# Designing a nanobody against a bacterial acetyltransferase

Target, a bacterial acetyltransferase or one domain of it: MKREPNEIEPHEIAEAVRQACIAAALAAYEDAGMNGLCHEGRWECSVDAMRALNVGAIVEQIENKRTSN

Starting nanobody, numbered sequentially: QVQLQESGGGLVQAGGSLRLSCAASGNVSNIISAGWYRQAPGKERELVASISSPRIINYADSVKGRFTISRDNAKNTVYLQMNSLKPEDTAVYYCAALVVTLIDTEYFYYEASSYWGQGTQVTVSS

Computed backbone of the complex, before any changes:
């Protein structure tokens, strides 16, 4: 039986995306508030930041860690 | 590590155009907000343009109507299109951005952090 030693576990991708999403939403909310937006506007910016998350980049970052010496 | 890589500066005649680019490289998942700043000799650094979302864009009064900030989220890149350039636009232009970045590769922890580019010279001759 042969397993790929650098194969990414699905839960690792899920957790990374979750953490990046949280970080993006919190940062966008605070940044929008510093620009004077009301809570509704801050919420829209948080959602926009989550939509703009570069999932492909996150997967590459995980893959690079698994294959780096 | 995360780096902001600026390009597009140079020498141009008054009335000309330049397009500055600022690419975020490294373990970046997305840009939250970004801005272009400039500093002329003997002056304080000033904000030229900033973008947090397509609907939250600010410009210095001195560049309104001439400069346009934009970004390409897929490329983690921010642009400044500079039209109708004047000698008083001569300065070092800096990119700054708030980006979400991977800070812990063991647990894949992400945080938002601010970075500055090294600056690119823009010189507008008469």
């Amino acid at each position: 039986m042969k397993r790929e030693p650098n194969e990414i576990e699905p839960h690792e991708i899920a957790e990374a995306v979750r953490q990046a999403c949280i970080a993006a939403a919190l940062a966008a909310y605070e940044d929008a508030g510093m620009n004077g937006l009301c809570h509704e506007g801050r919420w829209e910016c948080s959602v926009d930041a989550m939509r703009a998350l570069n999932v492909g980049a996150i997967v590459e970052q995980i893959e690079n860690k698994r294959t780096s010496n | 590590q995360v780096q902001l890589q600026e390009s597009g500066g140079g020498l141009v005649q008054a009335g000309g155009s330049l397009r500055l680019s600022c690419a975020a490289s490294g373990n970046v998942s997305n840009i939250i907000s970004a801005g272009w700043y400039r500093q002329a000799p003997g002056k304080e650094r000033e904000l030229v343009a900033s973008i947090s979302s397509p609907r939250i864009i600010n410009y210095a009064d001195s560049v309104k109507g001439r400069f346009t900030i934009s970004r390409d989220n897929a490329k983690n890149t921010v642009y400044l299109q500079m039209n109708s350039l004047k000698p008083e636009d001569t300065a070092v232009y800096y990119c700054a951005a708030l980006v979400v970045t991977l800070i812990d590769t063991e647990y894949f922890y992400y945080e938002a952090s601010s970075y500055w580019g090294q600056g690119t010279q823009v010189t507008v001759s008469s």

All structures and binding effects described here are computed, not measured.

## Around the target's A24 and D31

What happens when the starting nanobody receives S52->G/L98->T/V100->Y? The calculation strongly disfavors it and finds no reliable binding pose. Originally, S52 in CDR2 hydrogen-bonds to the target's D31, while in CDR3 L98 rests against D31 and V100 against the target's A23 and A24. Tyrosine may be too bulky there, though no change is tested alone.

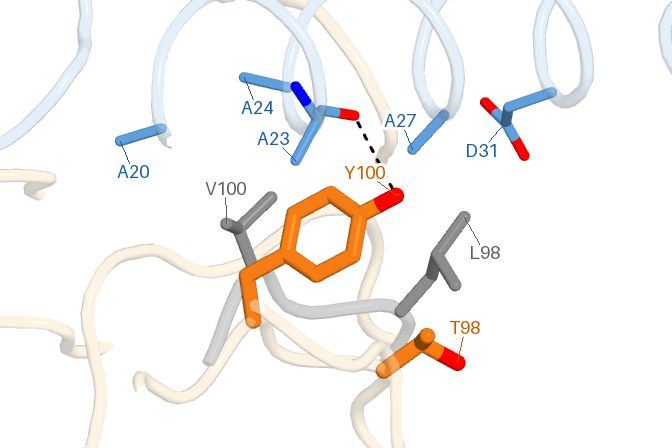
Binder changes V100->Y and L98->T near the target's A23, A24 and D31, with old side chains gray, new ones orange and target residues blue. Each close-up shows one of several predicted models, with close polar atoms joined by dashes; a bond that most other predictions lack is treated as absent in the text.

How does N27->Q/L98->I/F108->H compare? Predicted binding is about the same, so the starting design remains the current lead. CDR1 residue 27 still touches the target's Q61. I98 nearly loses the target's D31, while H108 in CDR3 keeps the target's A16 and I62 and adds E12.

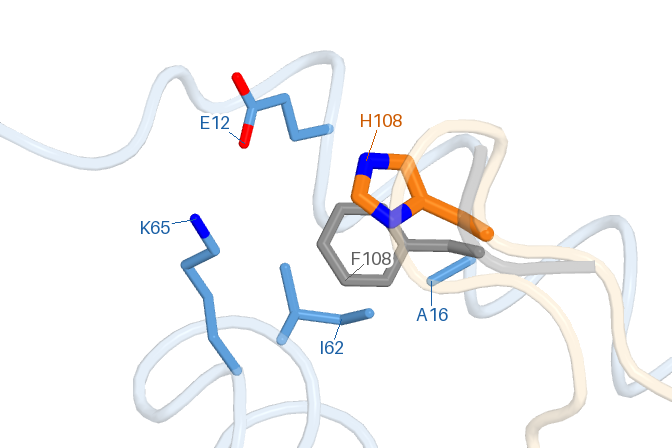
F108->H beside the target's E12, A16 and I62.

And I32->H/V100->F/L102->E? This variant is expected to be a much weaker binder, with no dependable pose. In the current lead, CDR1's I32 covers the target's A24, A27 and A28, and CDR3's L102 only grazes its Q61. Rings at 32 and 100 may crowd the closely packed alanine surface.

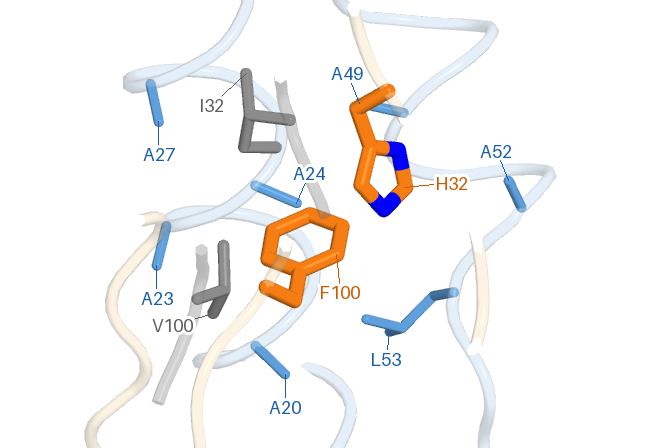
I32->H and V100->F facing the target's A23, A24 and A27.

What about S33->I/L102->E/Y110->D? It is heavily disfavored by the calculation, again without a trustworthy pose. Isoleucine cannot make the side-chain hydrogen bond from CDR1's S33 to the target's D31. CDR3's Y110 had covered the target's A16, Q19, A20 and I58 and bonded to Q61, a largely nonpolar site that probably suits aspartate poorly.

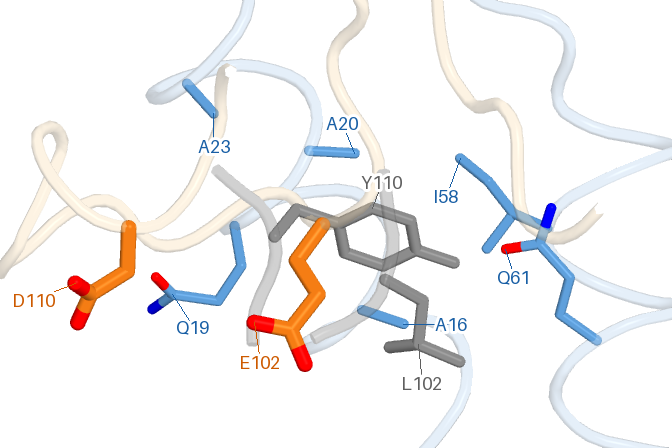
Y110->D and L102->E, overlaid on the earlier pose, near the target's A16, Q19, A20 and Q61.

## CDR1 and neighboring contacts

Where does V28->D/L98->F lead? To a binder expected to be weaker. F98 adds the target's A27 to its D31 contact, but CDR1 rearranges. Residue 28 loses its backbone hydrogen bond to the target's Q61, and S29 leaves the target's N54 and I58. New hydrogen bonds from the binder's N27 apparently do not compensate.

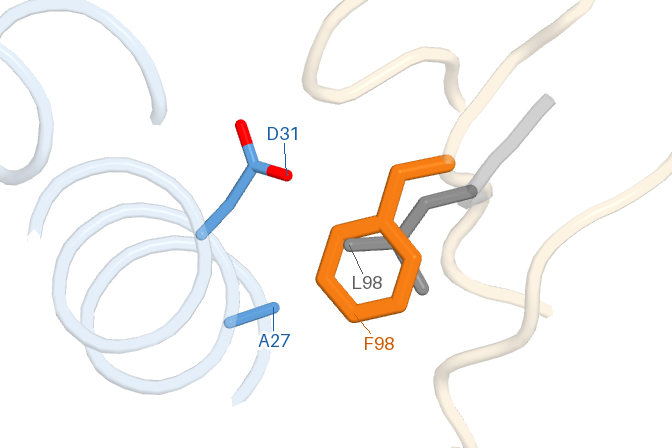
L98->F beside the target's A27 and D31.

How does N30->L/T105->A fare? The calculation favors it, and it becomes the current lead. N30 had hydrogen-bonded to the backbone of the target's A49 and touched L53. Leucine instead nestles against the target's A49, A52 and L53, plausibly a better match for these nonpolar side chains. CDR3 residue 105 touches the target's K65 before and after.

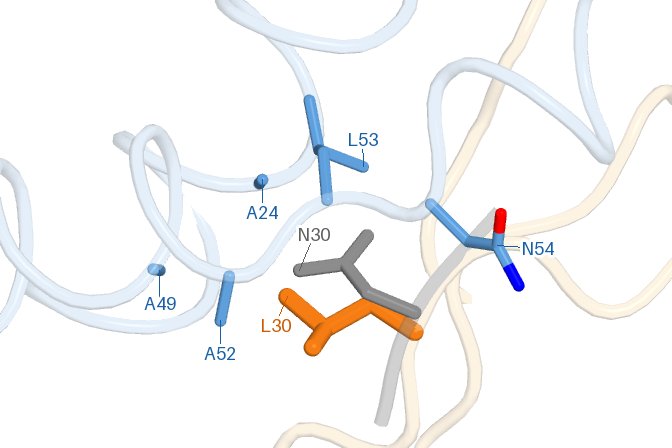
N30->L among the target's A49, A52 and L53.

What follows from A105->T/Y109->E? Weaker binding is expected, and the current lead stays. Residue 105 still meets the target's K65, and CDR3 residue 109 has no lasting contact in either form. The contacts do not explain the drop.

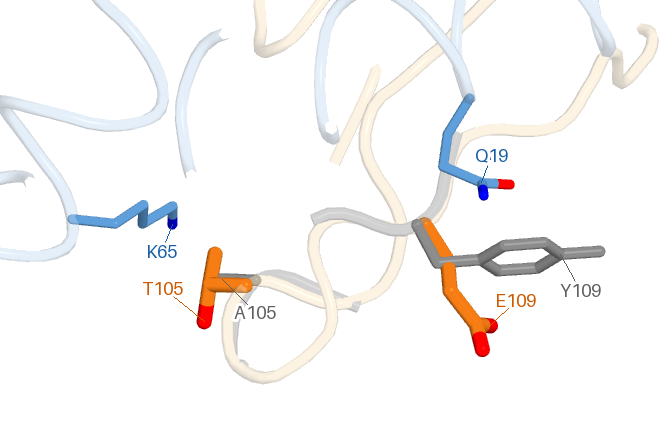
A105->T and Y109->E with the target's Q19 and K65.

## CDR2 and the long CDR3

What does the calculation make of I56->V/N58->R/L98->I? It disfavors the variant. In CDR2, V56 keeps the target's N35 and L37, but R58 gives up asparagine's hydrogen bond to N35. Residue 98 stays at the fringe, and the binder's Y110 loses the target's I58 and Q61. Either loss could matter.

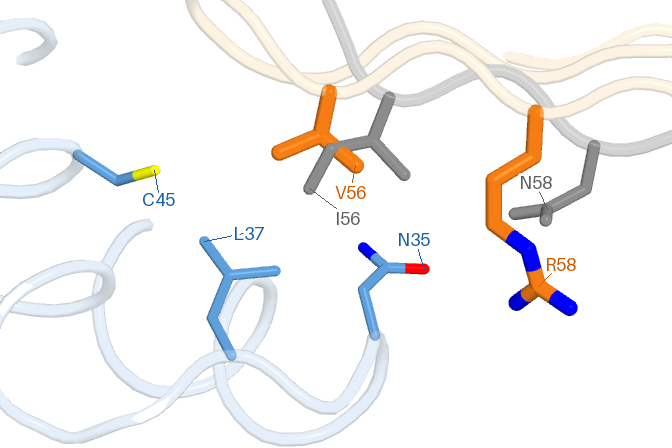
I56->V and N58->R near the target's N35 and L37.

Next, what of I32->Y/L102->F/F108->G? Far weaker binding is expected, and no credible pose emerges. Glycine removes the ring that lay on the target's E12, A16 and I62, while residue 102 had little contact to lose. Tyrosine at 32, like histidine earlier, may not fit against the target's alanines.

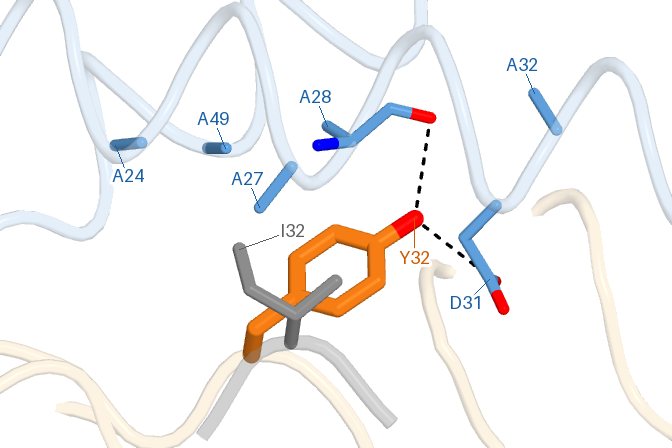
I32->Y facing the target's A24, A27, A28 and D31.

How does I32->V/A105->S/F108->Y turn out? The calculation rates it about level with the current lead, which is retained. Y108 gains a hydrogen bond to the target's E12 and contact with E15, and S105 keeps the target's K65. The shorter V32 loses the target's A24 and D31, so gains and losses may cancel.

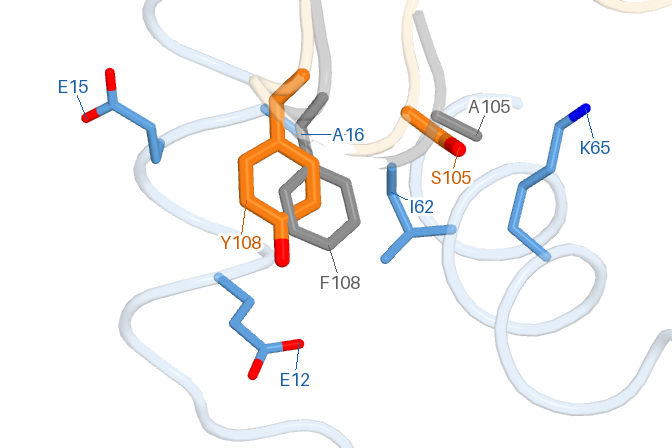
F108->Y and A105->S with the target's E12, E15, A16 and K65.

And S29->V/I56->Y/F108->Y? This variant is expected to be a stronger binder, and all three changes are carried forward. V29 keeps its backbone bond to the target's N54 and adds nonpolar contact with the target's L53, A57 and I58. Y56 leaves the target's N35 and spreads over L37, G41, E44 and C45. Y108 again bonds to the target's E12, and the binder's R55 forms a salt bridge with E44. Broader coverage probably helps, though the credit cannot be divided.

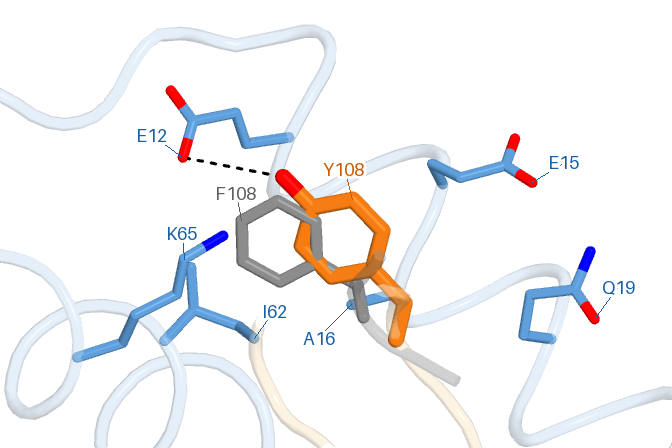
F108->Y beside the target's E12, E15, A16, Q19 and I62.

What comes of L30->M/A105->S? It is disfavored by the calculation. Methionine keeps the target's A49, A52 and L53 but loses A24, and serine touches the target's K65 without the backbone hydrogen bond that A105 now makes. The binder's N27 and V29 also lose backbone bonds, suggesting that CDR1 sits less snugly.

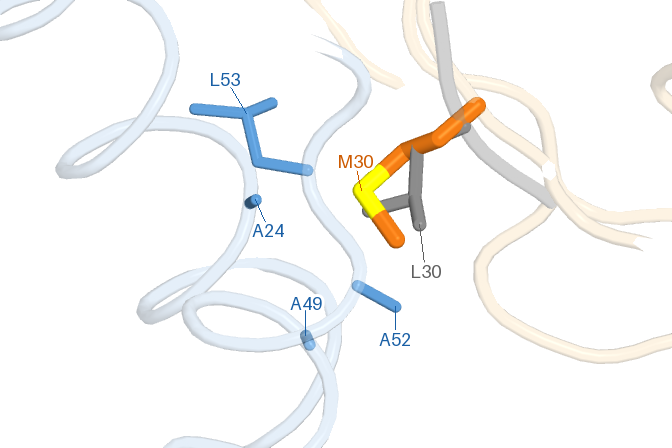
L30->M among the target's A24, A49, A52 and L53.

## Around the target's D31, N35 and L37

What is the effect of S52->L/Y109->E/S114->Y? Favored by the calculation, this variant becomes the current lead. S52 had come to only brush the target, whereas leucine settles against its N35 and L37. In CDR3, Y114 reaches the target's D31 and M34, which serine did not, and hydrogen-bonds to D31. E109 still has no steady partner, so the new contacts at 52 and 114 are the likelier explanation.

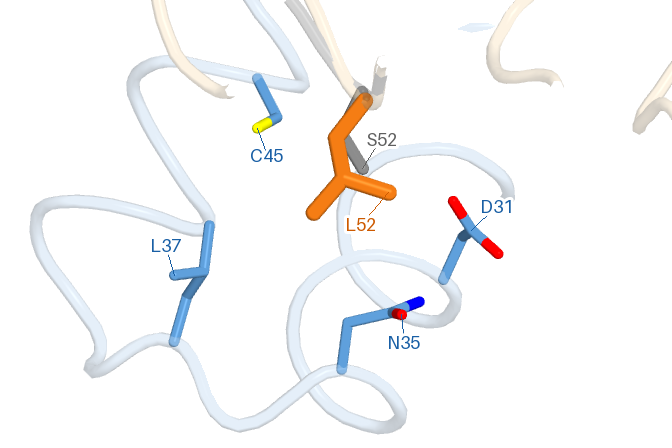
S52->L near the target's D31, N35 and L37.

How about L52->M/L98->A/Y108->R? It is expected to be a far weaker binder. M52 keeps its partners and adds the target's A32, but A98 loses the target's A27 and most contact with D31. R108 bonds to the backbone of the target's E12 yet leaves I62. Lost nonpolar packing at both CDR3 sites may be responsible.

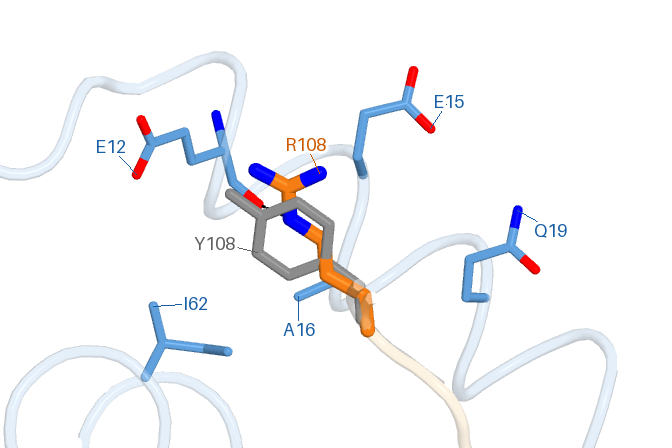
Y108->R near the target's E12, E15, A16 and I62.

What happens with L52->F/Y108->R/Y114->T? The calculation disfavors it. F52 adds the target's D31, but T114 loses both D31 and M34, and R108 retains only the target's E15 and A16. Despite the acidic neighbors, arginine forms no salt bridge in either variant that places it at 108.

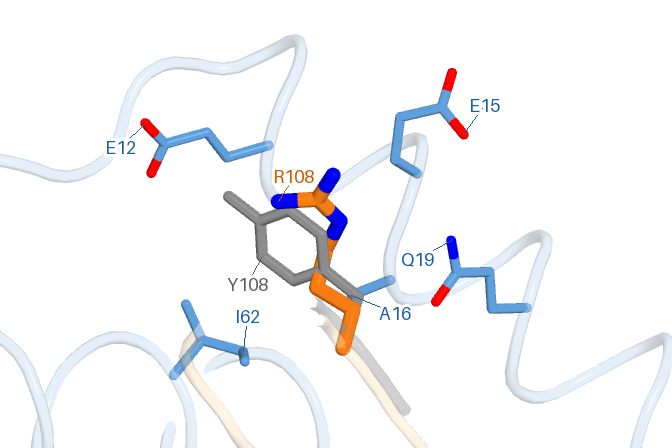
Y108->R with the target's E12, E15, A16 and I62.

And L52->D/L102->H? Much weaker binding is expected. D52 hydrogen-bonds to the target's N35, but loses L37 and brings a negative charge next to the target's D31, a likely source of repulsion. H102 gains a hydrogen bond to the target's Q61, yet the pose shifts and the binder's V29 leaves the target's L53 and I58.

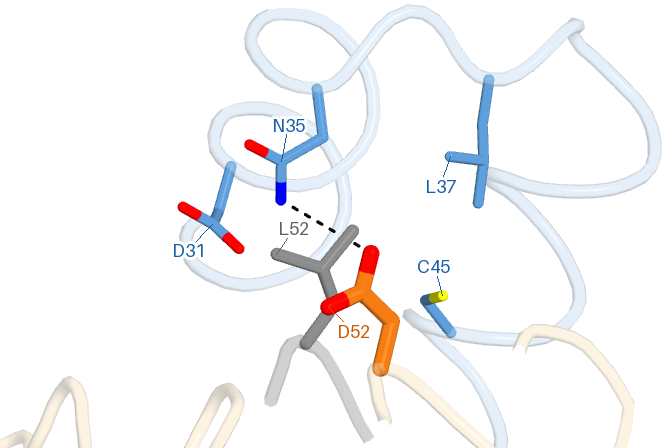
L52->D beside the target's D31, N35 and L37.

## Near the target's Q61 and D48

How does N27->L/V28->Q/P54->H fare? It is disfavored by the calculation, leaving the current lead in place. A backbone bond to the target's Q61 passes from residue 28 to L27. In CDR2, H54 scarcely reaches the target's D48, where proline had packed, and neighboring R55 and Y56 lose packing on the target's E44. Proline may help hold this loop in shape.

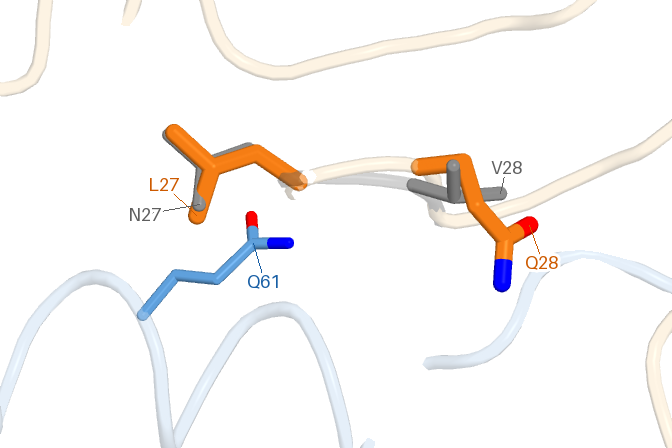
V28->Q and N27->L beside the target's Q61.

## What the target wants from a binder

The best design overall carries S29->V/N30->L/S52->L/I56->Y/T105->A/F108->Y/Y109->E/S114->Y. Its modelled interface is confident, and it is expected to be a much stronger binder than the starting nanobody.

Its sequence is: QVQLQESGGGLVQAGGSLRLSCAASGNVVLIISAGWYRQAPGKERELVASILSPRYINYADSVKGRFTISRDNAKNTVYLQMNSLKPEDTAVYYCAALVVTLIDAEYYEYEASYYWGQGTQVTVSS

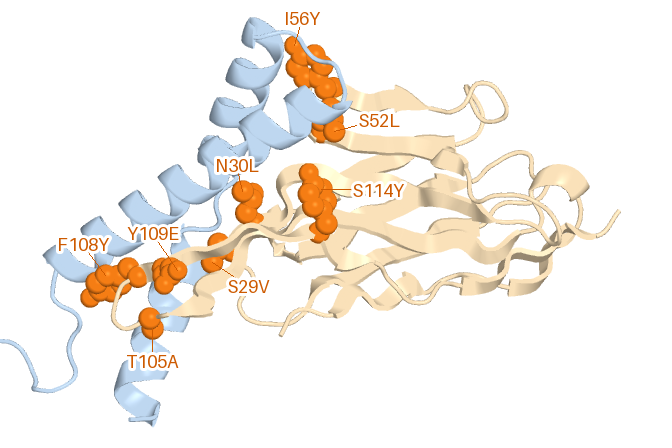
The final complex, with the target pale blue, the binder pale orange and side chains that differ from the start as orange spheres.

The predictions favor compact nonpolar side chains on the target's alanine-rich helices: the binder's V29 and L30 around the target's L53, and I32, L98 and V100 along the target's A24 to D31. They also favor the binder's L52 against the target's N35 and L37.

Tyrosines suit the mixed polar and nonpolar patches, with binder position 56 at the target's E44, 108 at E12 and I62, 110 at A16 and A20, and 114 at D31 and M34. The modelled polar anchors are CDR1's backbone bonds to the target's N54 and Q61, the binder's S33 bond to D31, and the binder's S53 and R55 reaching D48 and E44.

The predictions argue against rings at binder positions 32 and 100, acids at 52 and 110, arginine at 108, and replacing V28 or P54. Since every variant combines changes, these preferences remain inferences.